Biochemist: The target is a stress-response A/B barrel domain-containing protein from Fonsecaea.

Target sequence: MATQRMTFFKVFDPEAHNDDLIEKYNILRETNKKDGKPYIRSIIAKPTIANRLDNGYNFVAITTFDSLEDLEFYDKECPAHKKLKEFSNQVTERPPQSVWIYL

Starting antibody Fv, each chain numbered sequentially: VH: QVQLQESGGGLVNLGGSMTLSCVASGFDFKDYIMSWVRQTPEKTLELVAAINAYGTHKYYPDTLKGRVTISRDNAKKTLYLQMSSLNFEDTALYYCARLDNADYPIDYWGQGTTVTVSS VL: DIELTQSPPSLPVSLGDQVSISCRSSQSLIDDDRDDDLHWYLQKPGQSPKLVIYKASNRASGVPDRFSGSGSGTDFTLKISRVAAEDLGLYFCSQSLQVAITFGSGTKLEIK

Modelled complex:
């Protein structure tokens, strides 16, 4: 059963960092592998539209997987995701908010 | 081999100011979150400040805001801590500390430099 | 700030003993990747702290397998199955869930 991980960030100084974070998600799209094969079905990574109810969350990443097992691999084992976290931890307030759904 | 060498400690008068330095080697300093952690005479560990690799975000505990400043010079592989309005509670051993960017522990500590505040 | 309550504050032992050190957090330390951001450090006499366990249960490089970490959420344990002389010193737990890193008050492991 397909799954989706939605991650909400508070990006520091978004005019300075949004484009770099988007580029890191582009690299994730191109380099993700599980057992030597790409496994992430789709990635959306975009600044949010600001509003009074956003609690300061200004960037969202939405990753779609074929299974819960693939989502768990993304969270725990994926080297490409680890590389992205090495950047995102530099430019965002920790921890981000994350929710998961079945599609 | 990762090395972190602090300097600039010593005796300082109540209300005084000082700057601590930490020279890093053995890793790509410009890529790491760095921090200062102090150990009081009672052996309590406290985060004093943290700074991201780019110098674009800095963290200070509320009790220290306004009188401490962390900064870095990536070309010189050097981390700094400026402290002012020093009081007796600032007497401590000050460590330079590196954070692992992905897993978040402090993975390397320097040897520390001692600050002693006297009247 | 997240408070860490560490117990016991002092732990007198004989070499070869099995010991446990407890750390309790004022709030859950589970992050967005479902990892516990709780770490253990050892400060040997006259030395700086060194990482022993990261993310609750992972041994740092060079740490012998007699060290193990367990627990999740708010309750964590460091276990040493056969205490050696080089294991003596001051143990701290620490959380890095938030940028405001905090530490437990320490547990001194010392000879009876």
């Amino acid at each position: 059963m397909a799954t989706q991980r939605m991650t909400f960030f508070k990006v520091f100084d978004p005019e300075a960092h949004n484009d770099d974070l988007i580029e890191k998600y582009n690299i994730l799209r191109e380099t993700n592998k599980k057992d030597g094969k790409p496994y992430i079905r789709s990635i959306i990574a975009k600044p949010t539209i600001a509003n009074r109810l956003d609690n300061g969350y200004n960037f969202v990443a939405i990753t779609t997987f074929d299974s819960l097992e693939d989502l768990e691999f993304y969270d725990k084992e994926c080297p490409a995701h680890k590389k992205l976290k090495e950047f995102s931890n530099q430019v965002t307030e920790r921890p981000p908010q994350s929710v998961w759904i079945y599609l | 081999q990762v090395q972190l060498q602090e300097s600039g400690g010593g005796l300082v008068n109540l209300g005084g100011s000082m700057t601590l330095s930490c020279v890093a080697s053995g890793f790509d300093f410009k890529d790491y979150i760095m921090s200062w952690v102090r150990q009081t005479p009672e052996k309590t560990l406290e985060l004093v400040a943290a700074i991201n690799a780019y110098g674009t975000h800095k963290y200070y505990p509320d009790t220290l805001k306004g009188r401490v400043t962390i900064s870095r010079d990536n070309a010189k592989k050097t981390l700094y801590l400026q402290m002012s309005s020093l009081n007796f509670e600032d007497t401590a051993l000050y460590y330079c500390a590196r954070l692992d960017n992905a897993d978040y522990p402090i993975d390397y500590w320097g040897q520390g430099t001692t600050v002693t505040v006297s009247s | 700030d997240i408070e860490l309550t560490q117990s016991p504050p002092s732990l007198p032992v004989s070499l070869g003993d099995q010991v446990s050190i407890s750390c309790r957090s004022s709030q859950s330390l589970i992050d967005d990747d479902r990892d516990d951001d709780l770490h253990w450090y050892l400060q040997k006499p006259g030395q700086s702290p060194k990482l022993v366990i990261y993310k609750a249960s992972n041994r740092a490089s060079g740490v012998p397998d007699r060290f193990s970490g367990s627990g999740s959420g708010t309750d964590f344990t460091l276990k040493i199955s056969r205490v050696a002389a080089e294991d003596l010193g001051l143990y701290f737990c620490s959380q890095s869930l938030q940028v405001a890193i905090t530490f437990g008050s320490g547990t001194k492991l010392e000879i009876k």

Structural biologist: The structures and all changes in binding are computed, and none has been checked by measurement.

Biochemist: What comes of round one, light-chain Q to T at position 98?

Structural biologist: It is predicted to improve binding. In CDR-L3, Q98 only grazes target R94, whereas T98 makes a backbone hydrogen bond with it. The shorter, branched side chain may help position the loop. This becomes the working design.

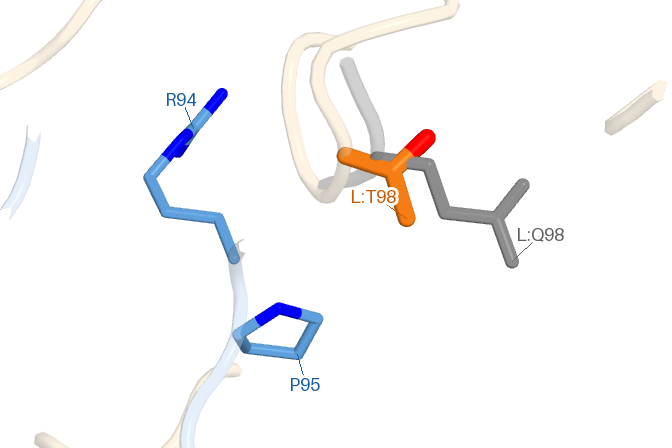
Light-chain Q to T at position 98 beside target R94 and P95, with the old side chain gray, the new one orange and target residues blue. The close-ups each come from a single predicted structure, whose polar contacts are dashed; the text goes by what most predictions agree on, which may be fewer bonds.

Biochemist: And light-chain D to H at position 32?

Structural biologist: That swap is predicted to impair binding, so D32 stays. Histidine keeps this CDR-L1 position against target P96 but loses the salt bridge and backbone hydrogen bond to target R5. Neighboring light-chain D33 also loses its backbone bond to target K76. The negative charge probably anchors the loop.

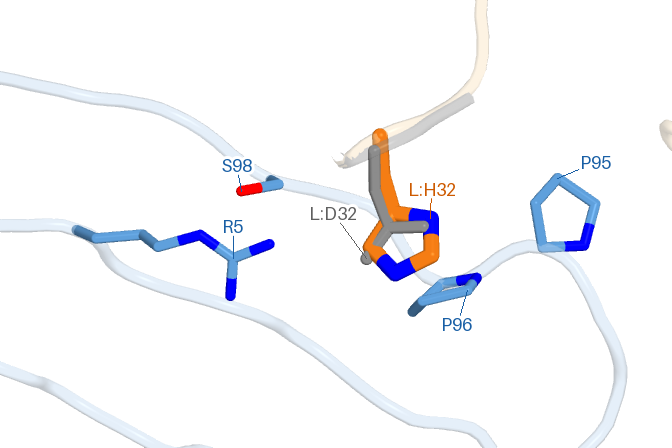
Light-chain D to H at position 32, with target R5, P95, P96 and S98.

Biochemist: What about heavy-chain H to V at position 57?

Structural biologist: The prediction is impaired binding, and H57 remains. Both residues touch target F12 from CDR-H2, but with valine, heavy-chain D31 and N101 lose hydrogen bonds to target Q90, and heavy-chain Y54 leaves target V91. The histidine ring may help seat the surrounding loops.

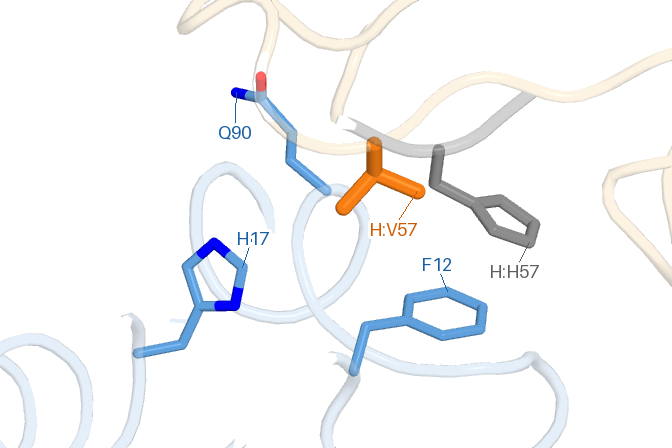
Heavy-chain H to V at position 57, with target F12, H17 and Q90.

Biochemist: Round four is heavy-chain Y to F at position 104.

Structural biologist: Binding is predicted to improve, and F104 joins the working design. Either ring lies against target N89 and R94 from CDR-H3. With the hydroxyl gone, nearby heavy-chain A102 gains a backbone hydrogen bond to R94, so the benefit may be indirect.

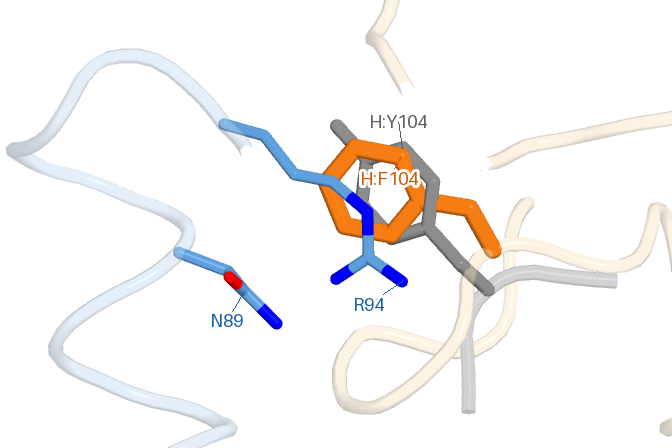
Heavy-chain Y to F at position 104, with target N89 and R94.

Biochemist: How does heavy-chain Y to F at position 54 fare?

Structural biologist: Predicted binding is essentially unchanged. This CDR-H2 ring rests on target F87 and Q90 either way, suggesting that its hydroxyl contributes little. Y54 stays.

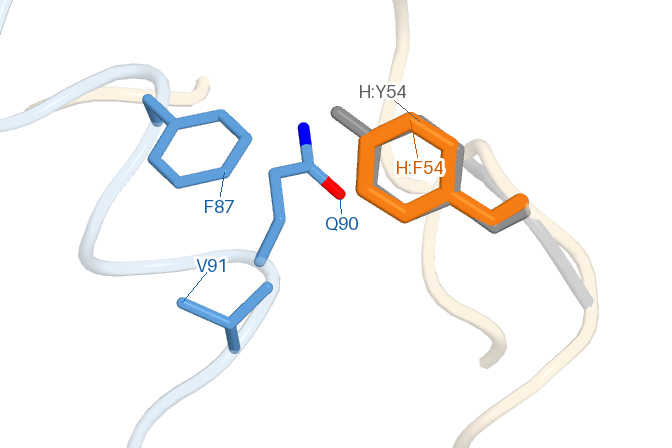
Heavy-chain Y to F at position 54, with target F87, Q90 and V91.

Biochemist: And light-chain D to E at position 33?

Structural biologist: It is predicted to leave binding about the same, so D33 stays. In CDR-L1, aspartate forms salt bridges with target R5 and K85 but sits near the like charge of target D75. Glutamate keeps K85 and eases that repulsion while losing R5, and heavy-chain D103 gains a bridge to K85. These changes plausibly cancel.

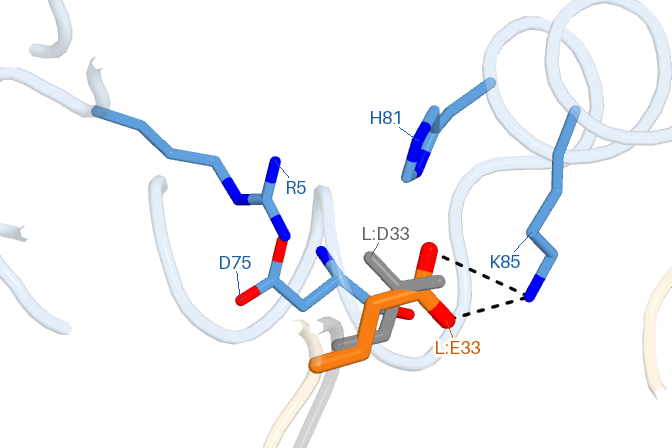
Light-chain D to E at position 33, with target R5, D75, H81 and K85.

Biochemist: Round seven combines heavy-chain K to R at position 58, light-chain D to E at position 33 and light-chain L to Y at position 97.

Structural biologist: Together they are predicted to impair binding, and none is kept. Heavy-chain position 58 makes no lasting target contact either way, and light-chain E33 again loses target R5. Light-chain Y97 still touches target P95 but lacks leucine's backbone bond to target R94. Heavy-chain A102 loses its bond to R94 too, and light-chain K55 approaches the like-charged target K85. No single swap can be blamed.

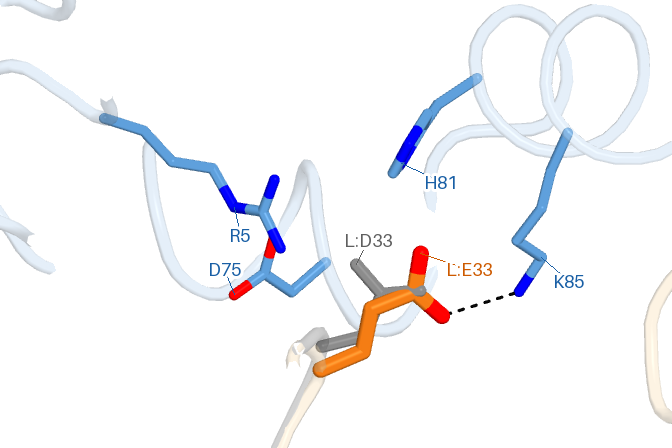
Light-chain D to E at position 33, with target R5, D75, H81 and K85.

Biochemist: What about heavy-chain L to F at position 99, with light-chain L to Y at position 97 and V to N at position 99?

Structural biologist: This set is predicted to improve binding, and all three enter the working design. Light-chain Y97 and heavy-chain A102 again lack their backbone bonds to target R94. But light-chain N99 now lies against R94 and hydrogen-bonds to its backbone, where valine made no stable contact. Heavy-chain T56 gains a hydrogen bond to target H17, and heavy-chain D103 a salt bridge to target K82. Heavy-chain position 99 has no consistent contact before or after. The asparagine's amide may compensate at R94, though its contribution isn't isolated.

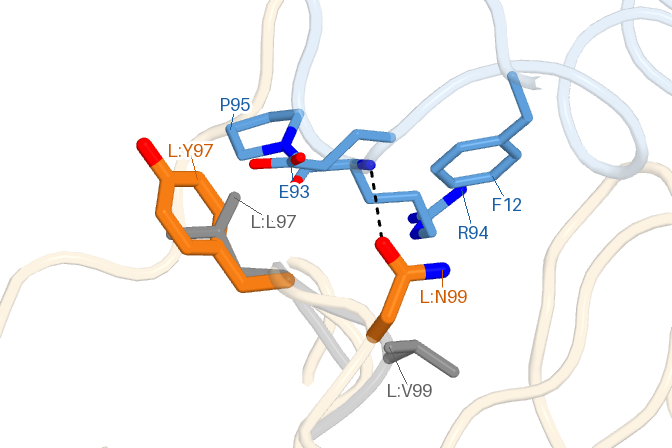
Light-chain L to Y at position 97 and V to N at position 99, with target F12, E93, R94 and P95.

Biochemist: Round nine has heavy-chain T to H at position 56 and F to E at position 104, plus light-chain Y to I at position 97.

Structural biologist: They are predicted to impair binding severely and are dropped. Heavy-chain H56 touches target H17 without threonine's hydrogen bond, and light-chain I97 only brushes target P95, where tyrosine made firm contact. Heavy-chain E104 gains a hydrogen bond to target N89 and a salt bridge to target R94. Those may not repay the loss of aromatic surface and the cost of stripping water from a charge, but the swaps can't be separated.

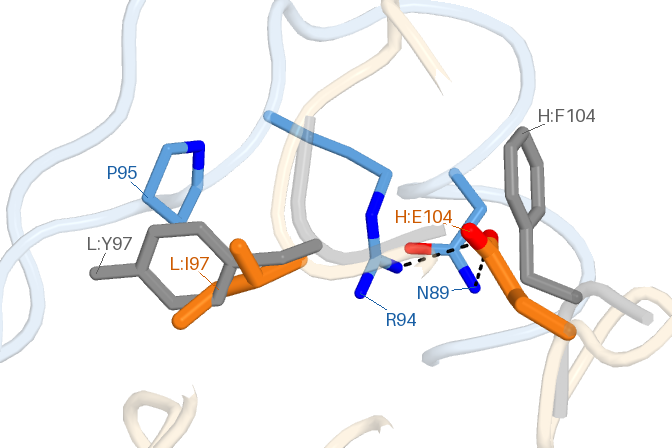
Heavy-chain F to E at position 104 and light-chain Y to I at position 97, with target N89, R94 and P95.

Biochemist: What does light-chain D to E at position 33 do in this working design?

Structural biologist: Again, little change in binding is predicted, and D33 remains. Glutamate keeps target K85, loses target R5 and this time stays near target D75. Light-chain D32 gains a backbone bond to target S98, while heavy-chain D103 loses target K82. Either acid seems acceptable.

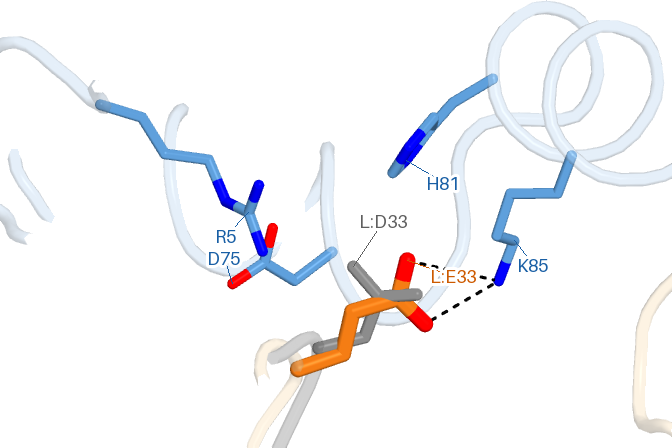
Light-chain D to E at position 33, with target R5, D75, H81 and K85.

Biochemist: And heavy-chain F to Y at position 104?

Structural biologist: The reversal is predicted to make no real difference to binding, so F104 stays. Both rings contact target N89 and R94. Phenylalanine's earlier advantage apparently depends on context, perhaps on heavy-chain A102's bond to R94, which is already gone.

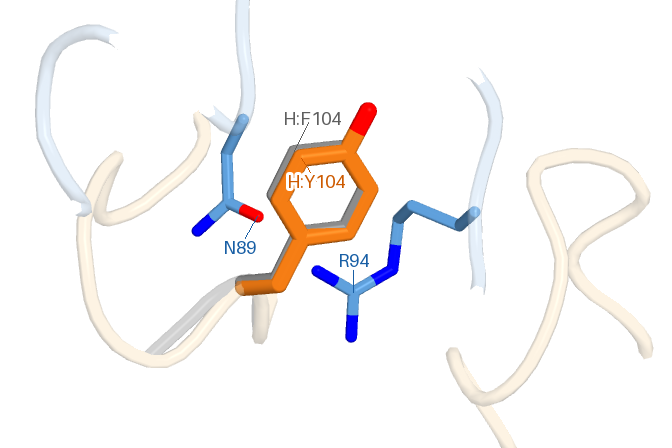
Heavy-chain F to Y at position 104, with target N89 and R94.

Biochemist: Round twelve is heavy-chain A to S at position 53.

Structural biologist: Predicted binding holds about level, and A53 stays. Serine keeps the CDR-H2 backbone bond to target Q90 and adds another through its hydroxyl. That may merely replace a bond to water.

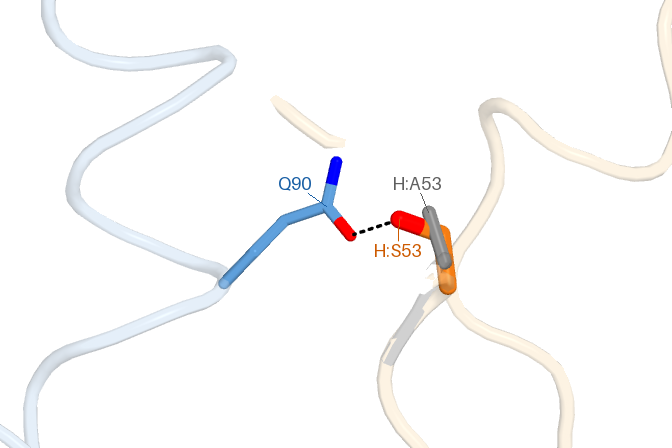
Heavy-chain A to S at position 53, with target Q90.

Biochemist: What about heavy-chain I to K at position 33?

Structural biologist: It is predicted to impair binding sharply, so I33 remains. Isoleucine in CDR-H1 sits snugly against target Q90, while lysine hardly reaches it. Heavy-chain N52 also loses its close fit with Q90, and heavy-chain A102 its backbone bond to target N89. A flexible, charged side chain probably disrupts the cradle around Q90.

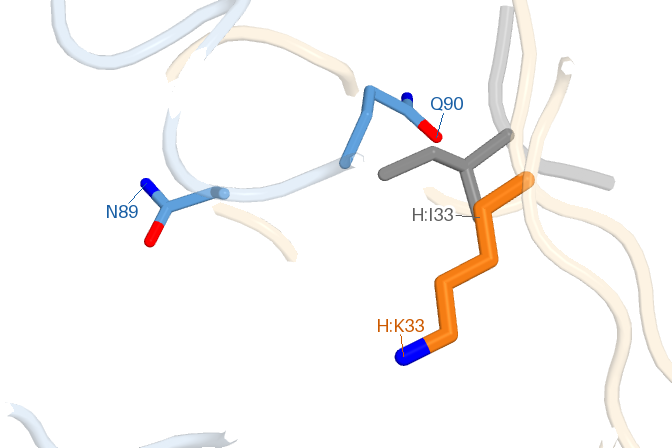
Heavy-chain I to K at position 33, with target N89 and Q90.

Biochemist: Round fourteen combines heavy-chain D to E at position 103 with light-chain D to S at position 33 and S to E at position 96.

Structural biologist: The combination is predicted to impair binding greatly and is set aside. Heavy-chain E103 loses aspartate's bridge to target K82. Light-chain S33 trades bridges to target R5 and K85 for a hydrogen bond to K85. Light-chain E96 adds a bridge to target R94, but the lost charge pairs plausibly outweigh it.

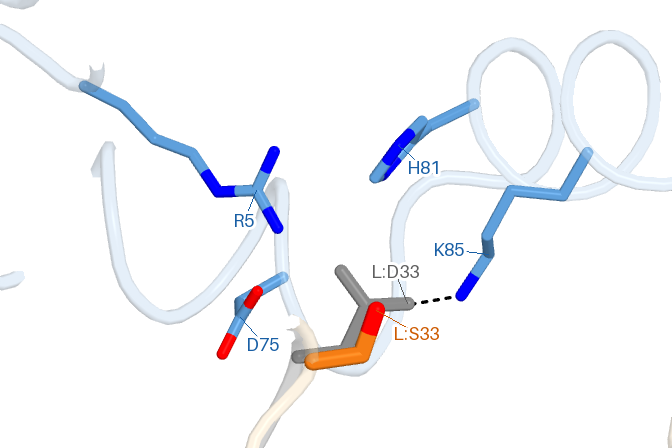
Light-chain D to S at position 33, with target R5, D75, H81 and K85.

Biochemist: And light-chain D to E at position 33, R to I at position 34 and Y to D at position 97?

Structural biologist: Binding is predicted to be heavily impaired, so none carries forward. Light-chain E33 keeps target K85 but loses target R5, and neither it nor light-chain I34 retains a backbone bond to target K76. I34 does keep target W100 and adds contact with target E72 and D75, though those acids presumably suit arginine better. Light-chain D97 scarcely meets target P95. Since E33 alone is neutral, suspicion falls on the other swaps or the combination.

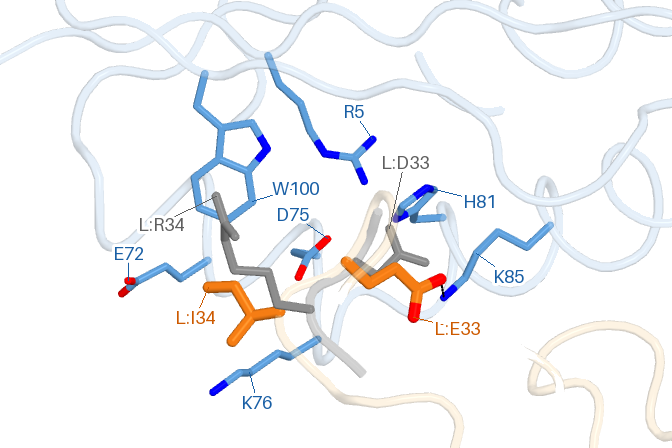
Light-chain D to E at position 33 and R to I at position 34, with target R5, E72, D75, K76, K85 and W100.

Biochemist: How about heavy-chain D to M at position 31?

Structural biologist: No appreciable change in binding is predicted. This CDR-H1 position bonds to target Q90 through its backbone, which methionine can do equally well. D31 stays.

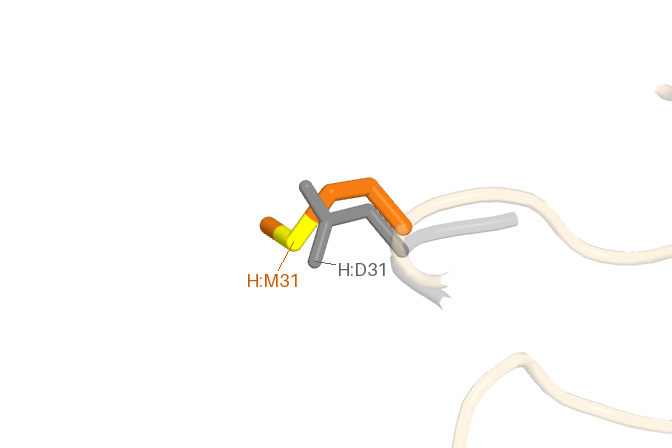
Heavy-chain D to M at position 31, with no target residue close enough to be drawn.

Biochemist: And light-chain N to R at position 99?

Structural biologist: Binding is predicted to stay much the same, and N99 remains. Arginine still touches target R94, reaches target F12, and hydrogen-bonds to the backbone of target N89 and T92 instead of R94. One set of backbone partners seems to substitute for the other.

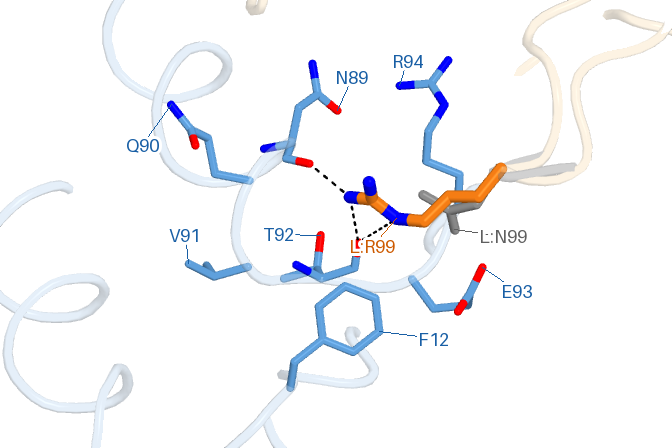
Light-chain N to R at position 99, with target F12, N89, T92 and R94.

Biochemist: Which design is best overall?

Structural biologist: The one from round eight, carrying heavy-chain F99 and F104 and light-chain Y97, T98 and N99. It is predicted to bind far better than the start, with a confidently modelled interface.

Final sequence: VH: QVQLQESGGGLVNLGGSMTLSCVASGFDFKDYIMSWVRQTPEKTLELVAAINAYGTHKYYPDTLKGRVTISRDNAKKTLYLQMSSLNFEDTALYYCARFDNADFPIDYWGQGTTVTVSS VL: DIELTQSPPSLPVSLGDQVSISCRSSQSLIDDDRDDDLHWYLQKPGQSPKLVIYKASNRASGVPDRFSGSGSGTDFTLKISRVAAEDLGLYFCSQSYTNAITFGSGTKLEIK

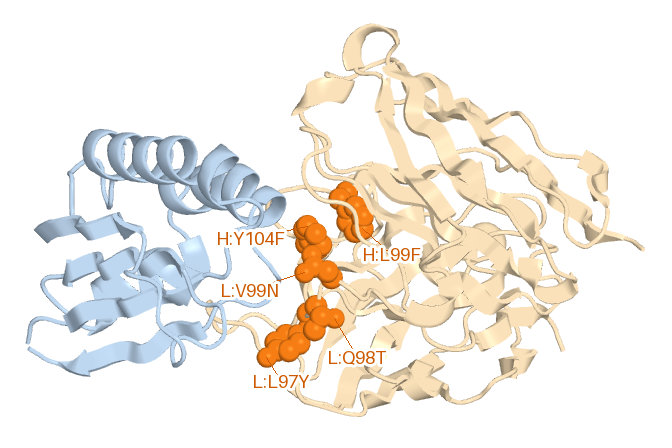
The final complex, with the target pale blue, the binder pale orange and side chains that differ from the start as orange spheres.

Biochemist: So what does this target want from a binder?

Structural biologist: The predictions favor a close cradle around target Q90, with hydrophobic I33, hydrogen-bonding N52 and a ring at position 54, all on the heavy chain. Heavy-chain H57 beside target F12 and T56 beside target H17 support it.

Target N89, R94 and P95 appear to suit aromatic rings at heavy-chain 104 and light-chain 97, with threonine at light-chain 98 and a hydrogen-bond donor at light-chain 99. The basic target residues R5, K76, K82 and K85 favor acidic partners at light-chain 32, 33 and 35 and heavy-chain 103.

The predictions argue against lysine at heavy-chain 33, valine at heavy-chain 57 and histidine in place of the acid facing target R5. More tentatively, because those swaps come in groups, avoid replacing the rings near target R94 and P95 with acids. An extra hydrogen bond or salt bridge does not by itself ensure better predicted binding.